The target is a DUF2057 domain-containing protein from Ferrimonas, and the sequence shown may be a single domain of it.

Target sequence: MRKLPLATLAAALVLSATASATSLELPKGFYATDVNGQPVSAHATTLELDAGKQVVTLRYANPYIGQRNLHETVVSKPIYVVFTTDGQSNYNLNADIPYHLKDAKAFAKKPKFTIQQDDQQIAYQAYIGNGAVTALLAD

The site combines target strands (D34, K53, V55, Y80, V82, Y127), helical residues (A132, V133, L136, L137) and loops (N36 to P39, D50, N130, A138, D139). The binder is an 81-residue helical minibinder.

Starting binder: MNEENMNPVERRQEKIARAIEEVREEIRKGGLSPELEKLDKKLERLIKRLRESKDPKERRKLFRDLLATYLAYIQKVEKEQ

Structure prediction before any mutation:
Amino acid sequence: MRKLPLATLAAALVLSATASATSLELPKGFYATDVNGQPVSAHATTLELDAGKQVVTLRYANPYIGQRNLHETVVSKPIYVVFTTDGQSNYNLNADIPYHLKDAKAFAKKPKFTIQQDDQQIAYQAYIGNGAVTALLAD
Amino acid sequence: MNEENMNPVERRQEKIARAIEEVREEIRKGGLSPELEKLDKKLERLIKRLRESKDPKERRKLFRDLLATYLAYIQKVEKEQ
């Protein structure tokens, strides 16, 4: 009883430690397409990062209920995020995710978010992709 | 370039480097501000070093620096328009 849950948790922690690298956790609605120019799975909610300057390509995509109860997926342009890691910490991307379609459309045009290390906001630069940047970094 | 001898990662990096060079060529036609000139020369150096490096770890660092520099370059171009 006690040993099974503890052994399972210890094994899971060991596996996580063996993959230990600095990371970025994404909130619901955000996904990455690239980390440092390498494609990543859109299903990944935690991105593995390196020490130093990192370039992460994100998009916001979330379904909403629109007029006549039809679903509409709101999608942002690519968001290129540049920030510096210490190579040791786990980072979080946080955003106030809109609940309603109208707010979501505004949000997707100009996504607002923070990047935090241990609940402190850190500096980053974000670029909303245009066609040339998108074509360059798309697969 | 001998693209046939590249692994998939190197092939993607080279494709992106060539695209950056094409954008640089178009932007240079209009003349570069001093700040753009600095970024343009940095892009050139990073691409050269990337092509000369055989070490995957070094190439990964050079490529991320290239992408970050390119984003700064394009942002500066857009601000000057």

Every structure and outcome here is computed, and no affinity is measured. Each variant is built on, and compared with, the current lead, meaning the best design so far. Substitutions always belong to the binder.

## Variant 1

Q: In binder helix 1, R12 rests on target P39 and K15 grazes target D139. Are R12E and K15A likely to make the binder stickier?

A: No, likely less sticky. No reliable bound structure emerges. Losing positive charge near an acidic target residue may hurt, but the two effects cannot be separated. The starting design stays.

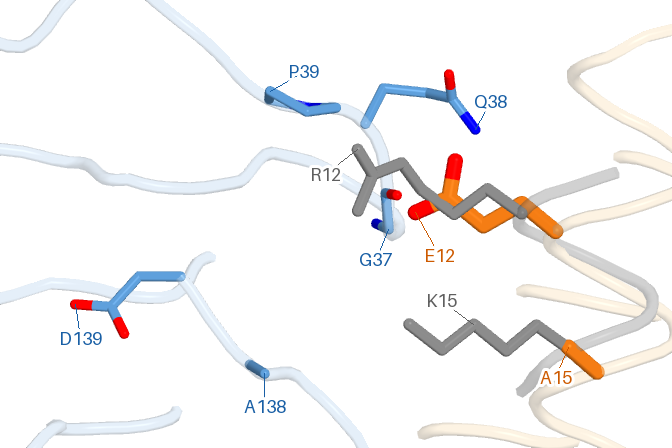
R12E and K15A near target P39 and D139, with old side chains gray, new ones orange and target residues blue. These views use one predicted model apiece and draw its polar contacts as dashes; the text goes by what most predictions agree on, which may be fewer bonds.

## Variant 2

Q: Is predicted binding lower or higher after R12I alone replaces the arginine on target P39?

A: Lower. The model again cannot place the binder confidently. Isoleucine could pack against proline, so arginine probably offers something more, such as reach or charge.

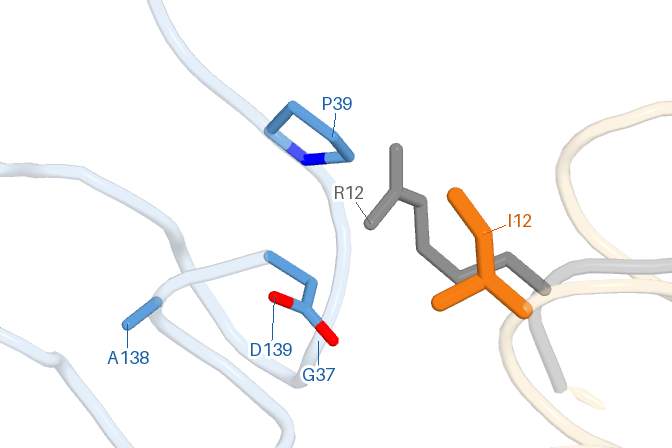
R12I near target G37, P39 and D139.

## Variant 3

Q: Binder V23, in helix 1, has no steady contact, while F63, in helix 3, lies against target G37. Is V23I with F63V a predicted gain, loss or neutral change?

A: Gain. I23 reaches target A132, and V63 only brushes target N36 and G37. Added nonpolar contact, less bulk against the loop, or both could help. This pair enters the current lead.

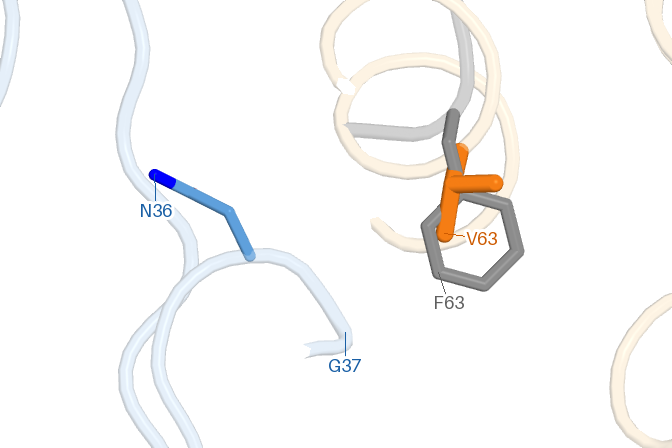
F63V beside target N36 and G37.

## Variant 4

Q: Binder I20 sits on target L136, and L67, in helix 3, on target V55. Are I20V and L67I likely to make the binder stickier?

A: No, likely unchanged. I67 still meets V55. The shorter V20 hardly reaches L136, but binder I16 now packs there, perhaps compensating. Neither substitution is kept.

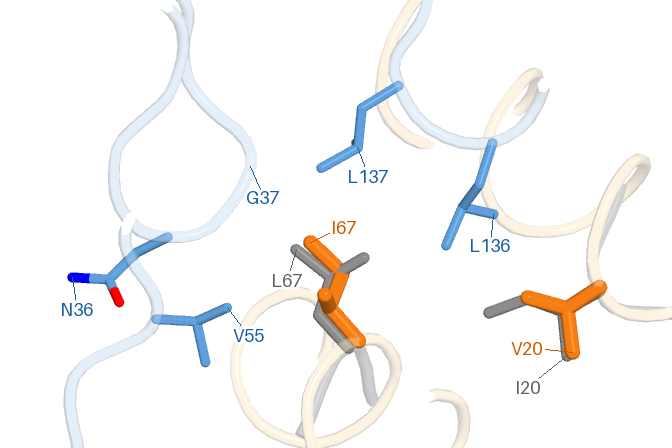
I20V and L67I with target V55, L136 and L137.

## Variant 5

Q: Binder I23 touches target A132, and L71, in helix 3, nestles against target Y80 and Y127. Is predicted binding lower or higher after I23V and L71R?

A: Much lower, with no dependable pose. Burying a charge among aromatic rings is a plausible cause, though reverting position 23 may contribute.

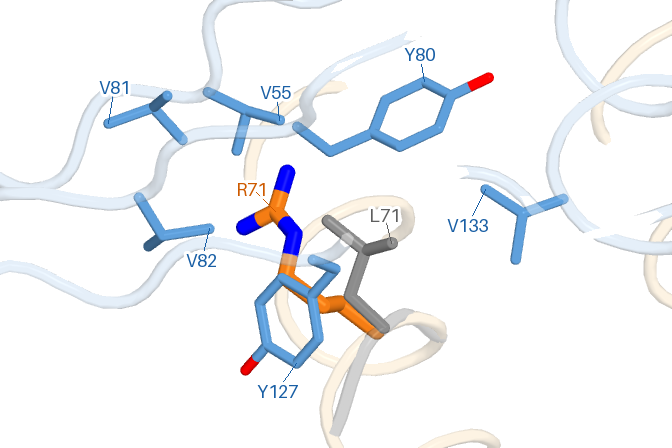
L71R laid onto the earlier design's pose, near target Y80, V82 and Y127.

## Variant 6

Q: Binder A19 lies on target L136. Binder R64 touches target N36 and hydrogen-bonds to the backbone of target A51 and K53. Label A19R with R64H as a predicted gain, loss or neutral change.

A: A large loss. R19 only skims target L137 to D139, H64 finds no steady partner, and binder L71 picks up target V133. A long, charged side chain may fit poorly where alanine meets leucine, but neither substitution is isolated.

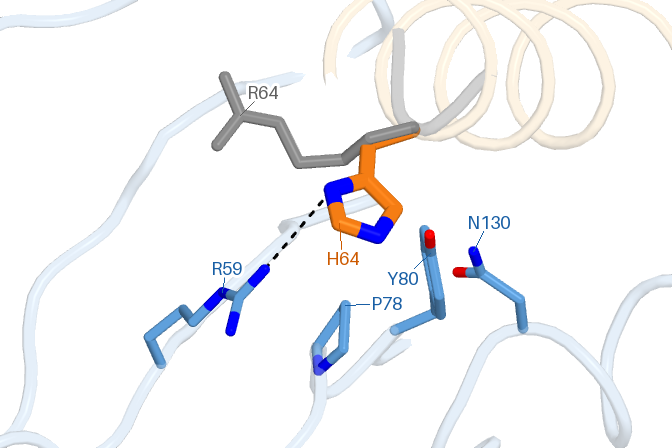
R64H, with the old binder laid onto the new pose, near target R59, P78, Y80 and N130.

## Variant 7

Q: Binder K15 hydrogen-bonds to the backbone of target A138, while I27, also in helix 1, has no steady contact. Are K15R and I27V likely to make the binder stickier?

A: Yes, likely stickier. R15 lies against target L136, and V27 stays off the target. In helix 3, L71 adds target V82, Q75 bonds to the backbone of target A126, and E78 meets target Y127. The binder may be settling differently, through either substitution. Both join the current lead.

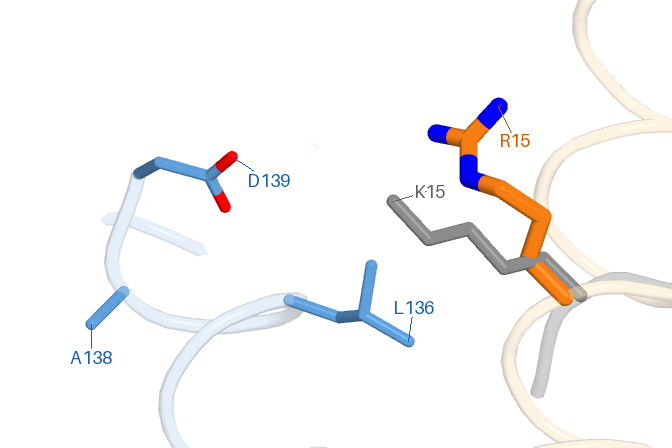
K15R near target L136, A138 and D139.

## Variant 8

Q: Binder L71 now contacts target Y80, V82 and Y127. Is predicted binding lower or higher after L71R alone?

A: Much lower, and no convincing complex forms in the model. Arginine here is therefore enough to cause a large predicted loss, probably because this largely nonpolar patch cannot accommodate its length and charge.

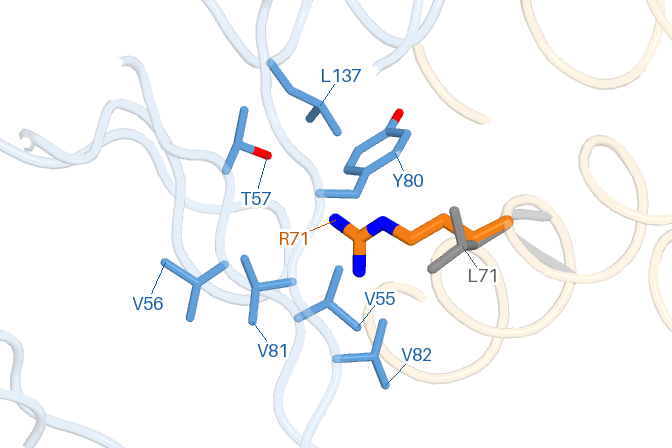
L71R laid onto the earlier design's pose, near target V55, Y80 and V82.

## Variant 9

Q: In the current lead, binder R12 forms a salt bridge with target D34, hydrogen-bonds to the backbone of target G37 and L136, and rests on target P39. Is R12I a predicted gain, loss or neutral change here?

A: A large loss, with no trustworthy pose. An isoleucine side chain can neither pair with aspartate nor donate hydrogen bonds, which likely removes an anchor for helix 1.

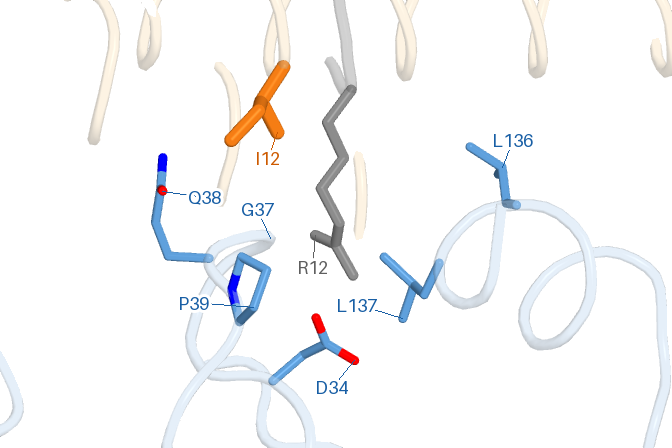
R12I among target D34, G37, P39 and L136.

## Variant 10

Q: Binder L67 packs against target V55 and L137, and A68 against target K53. Are L67F and A68S likely to make the binder stickier?

A: No, likely far less sticky. F67 adds target Y80 and L136, while S68 only grazes target K53, V55 and V82. Binder L71 loses V82, I74 loses target Y127, and R12 loses its bond to L136. The ring may wedge its neighbors away, although serine could share the blame.

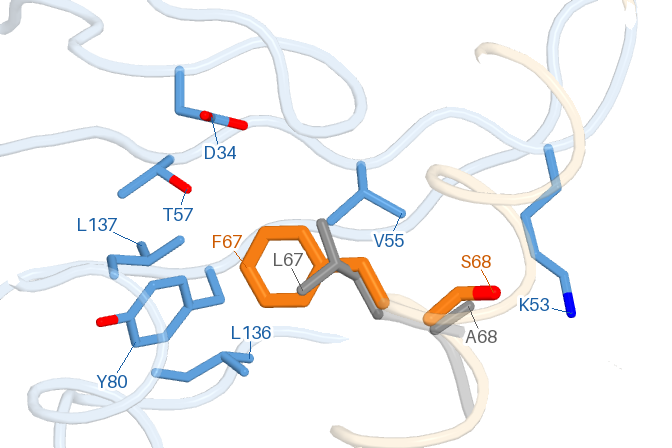
L67F and A68S near target K53, V55, Y80 and L137.

## Variant 11

Q: Binder Q13, in helix 1, brushes target Q38, and Y70, in helix 3, lies on target Y80 and V133. Is predicted binding lower or higher after Q13H and Y70W?

A: Much lower. H13 gains a hydrogen bond to Q38, W70 keeps V133 but loses Y80, and a backbone bond from binder R12 moves from target L136 to L137. The larger ring may fit poorly, but it is not tested alone.

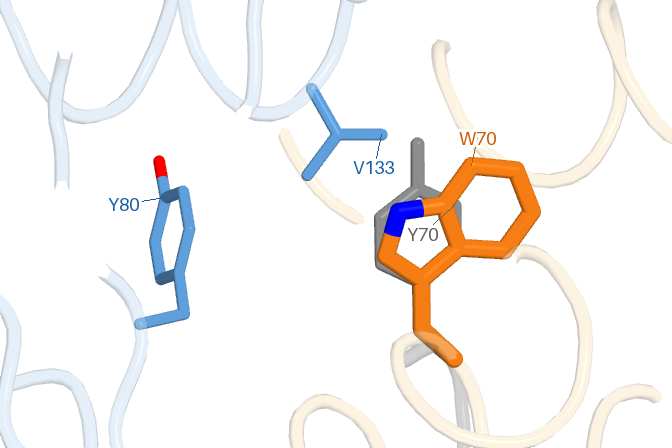
Y70W beside target Y80 and V133.

## Variant 12

Q: Binder L71 sits among target Y80, V82 and Y127, and E78 touches and hydrogen-bonds to Y127. Label L71G with E78Q as a predicted gain, loss or neutral change.

A: A large loss, leaving the binder's placement uncertain. Glycine removes the packing side chain and tends to weaken helices, either of which could matter. The share due to E78Q is unknown.

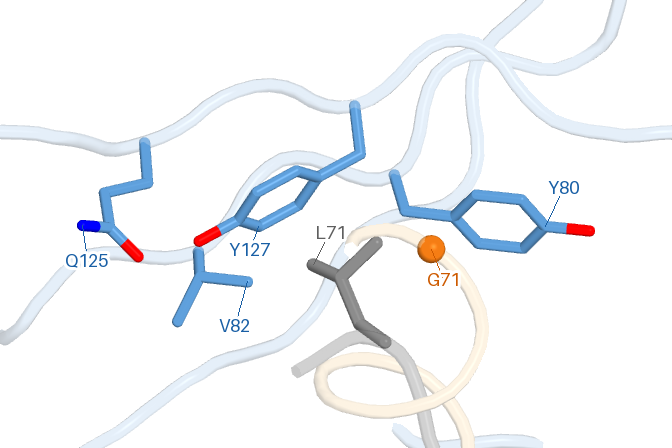
L71G near target Y80, V82 and Y127.

## Variant 13

Q: Is L71Y alone, replacing the leucine against target Y80, V82 and Y127, likely to make the binder stickier?

A: No, likely far less sticky. Y71 keeps Y80 and Y127 and trades V82 for target V55 and V133. Binder L67 loses target L137, and Q75 loses its bond to target A126. The patch seems to select for shape, with tyrosine disturbing the surrounding fit.

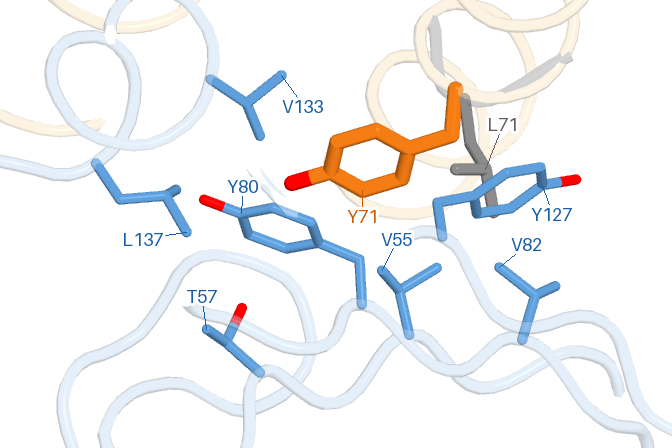
L71Y among target V55, Y80, V82, Y127 and V133.

## Variant 14

Q: Binder R15 lies on target L136, and E78 touches and hydrogen-bonds to target Y127. Is predicted binding lower or higher after R15Q and E78L?

A: Lower. Q15 has no steady contact, and L78 only grazes target N130. Binder V9 and R12 gain packing on the target loop around Q38, but I16 loses target L137 and L71 loses target V82. Giving up either original side chain's contacts could explain the drop.

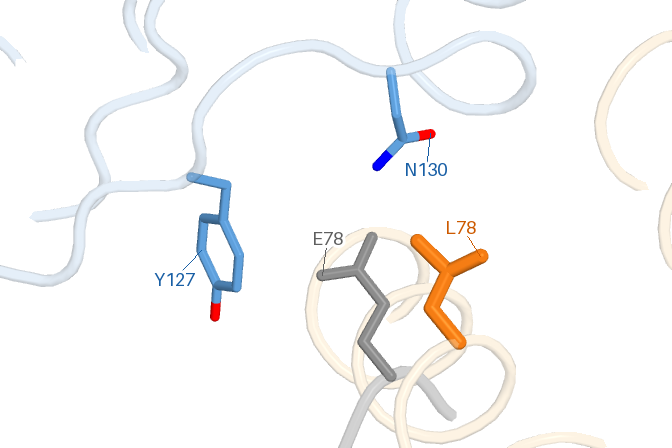
E78L near target Y127 and N130.

## Variant 15

Q: Binder R64 packs against target N36 and K53 and hydrogen-bonds to the backbone of target A51 and K53. Is R64A a predicted gain, loss or neutral change?

A: Gain. A64 keeps only N36. Binder V9 now meets target Q38, and R12 gains a salt bridge to target D139 and shifts a backbone bond from target L136 to L137, though binder I16 and L71 shed some packing. Removing a bulky positive group beside K53 may let the binder seat better. R64A joins the current lead.

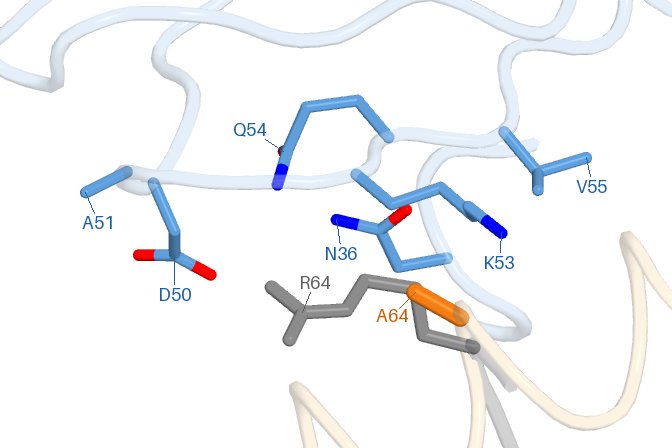
R64A near target N36, A51 and K53.

## Variant 16

Q: Binder R15 now only brushes target A138 and D139. Is R15K likely to make the binder stickier?

A: No, likely unchanged. K15 hydrogen-bonds to the backbone of A138, and binder V9 and R12 add contacts with target Q38 and G37, respectively. Either positive residue seems adequate in this background. The current lead keeps R15.

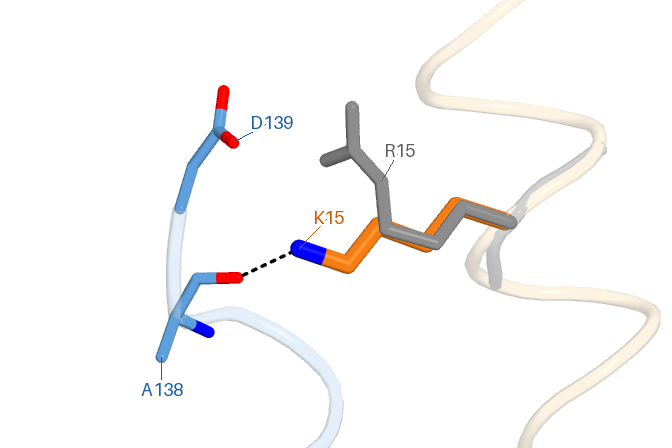
R15K beside target A138 and D139.

## Variant 17

Q: Binder V63 skims target N36 and G37, while L67 packs against target N36, V55 and L137. Is predicted binding lower or higher after V63Q and L67K?

A: Much lower, with no reliable pose. Lysine would bring charge between nonpolar V55 and L137, a likely penalty, though V63Q may add to it.

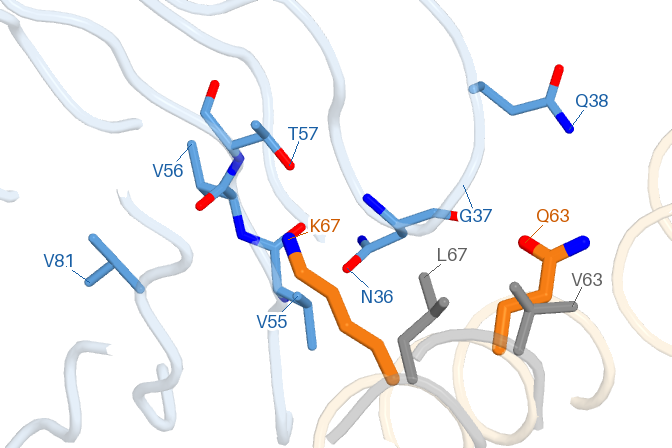
V63Q and L67K laid onto the earlier design's pose, near target N36, G37 and V55.

## Variant 18

Q: Binder A68 touches target K53 and V82, and L71 touches target Y80, Y127 and V133. Label A68Q with L71Y as a predicted gain, loss or neutral change.

A: A large loss. Q68 adds hydrogen bonds to target K53 and Q125, and Y71 keeps leucine's partners. However, binder A64 loses target N36 and L67 loses target L137. Extra bulk may displace helix 3, consistent with L71Y alone.

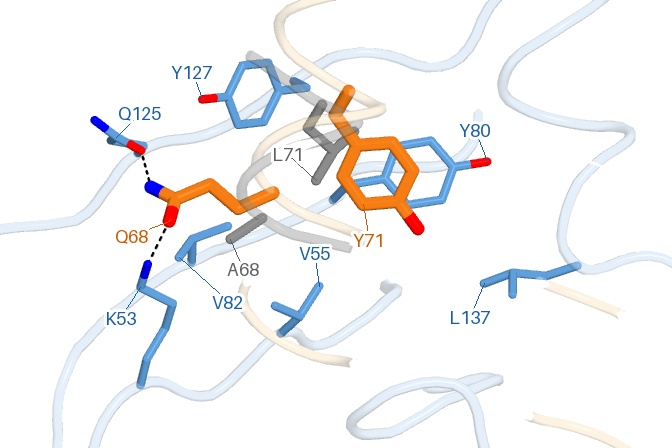
A68Q and L71Y near target K53, Y80, Q125 and Y127.

## Variant 19

Q: Binder L71 contacts target Y80, Y127 and V133, and E78 hydrogen-bonds to target N130. Are L71V and E78Q likely to make the binder stickier?

A: No, likely far less sticky. V71 touches only target Y80 and V82, while Q78 rests on Y127 without the N130 bond. Binder I16 and I20 both leave target L136, although A19 meets it. Valine may be too short, but E78Q could also contribute.

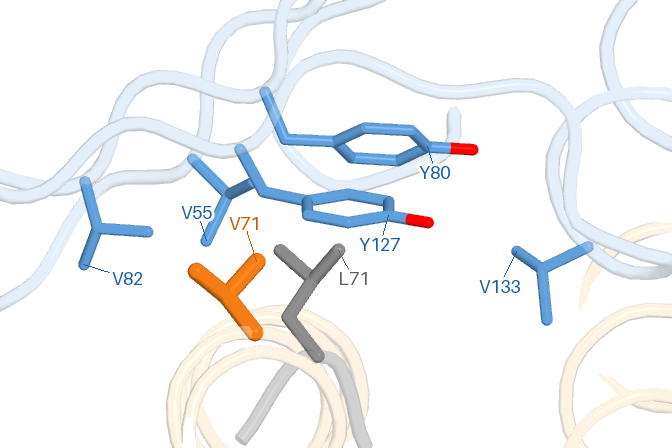
L71V near target Y80, V82, Y127 and V133.

## What this target wants

The best design is variant 15, carrying K15R, V23I, I27V, F63V and R64A. It is predicted to bind far better than the start, with a confidently modelled interface.

Final binder: MNEENMNPVERRQERIARAIEEIREEVRKGGLSPELEKLDKKLERLIKRLRESKDPKERRKLVADLLATYLAYIQKVEKEQ

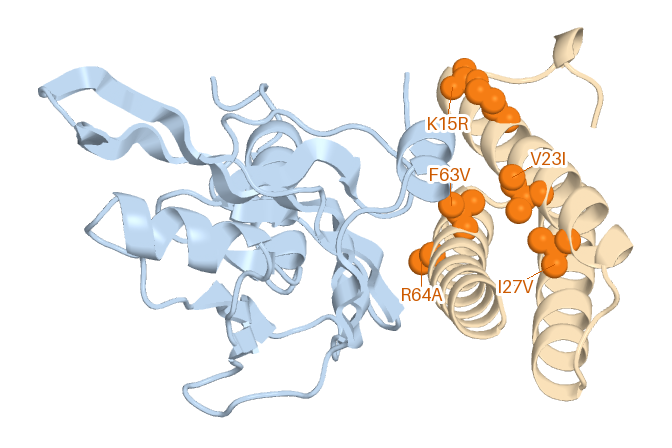
The final complex, with the target pale blue, the binder pale orange and side chains that differ from the start as orange spheres.

On binder helix 1, the predictions favor arginine at 12, pairing with target D34 and D139 and bonding to nearby backbone. Nonpolar I16 and I20 cover target L136, and position 15 accepts arginine or lysine.

On binder helix 3, they favor leucine at 71 against target Y80, Y127 and V133, leucine or isoleucine at 67 against target V55, and small alanine at 64. The best design also retains A68 and Y70 in this packed region, with R60 pairing with target D50 and E78 bonding to target N130, though none of these is tested alone.

The predictions argue against replacing binder R12, against arginine or tyrosine at 71 and, less certainly because those substitutions come in pairs, against shrinking 71, adding charge at 67 or enlarging 67, 68 or 70. They favor a close nonpolar fit with polar partners around its edge, and an extra hydrogen bond is no guarantee of improvement.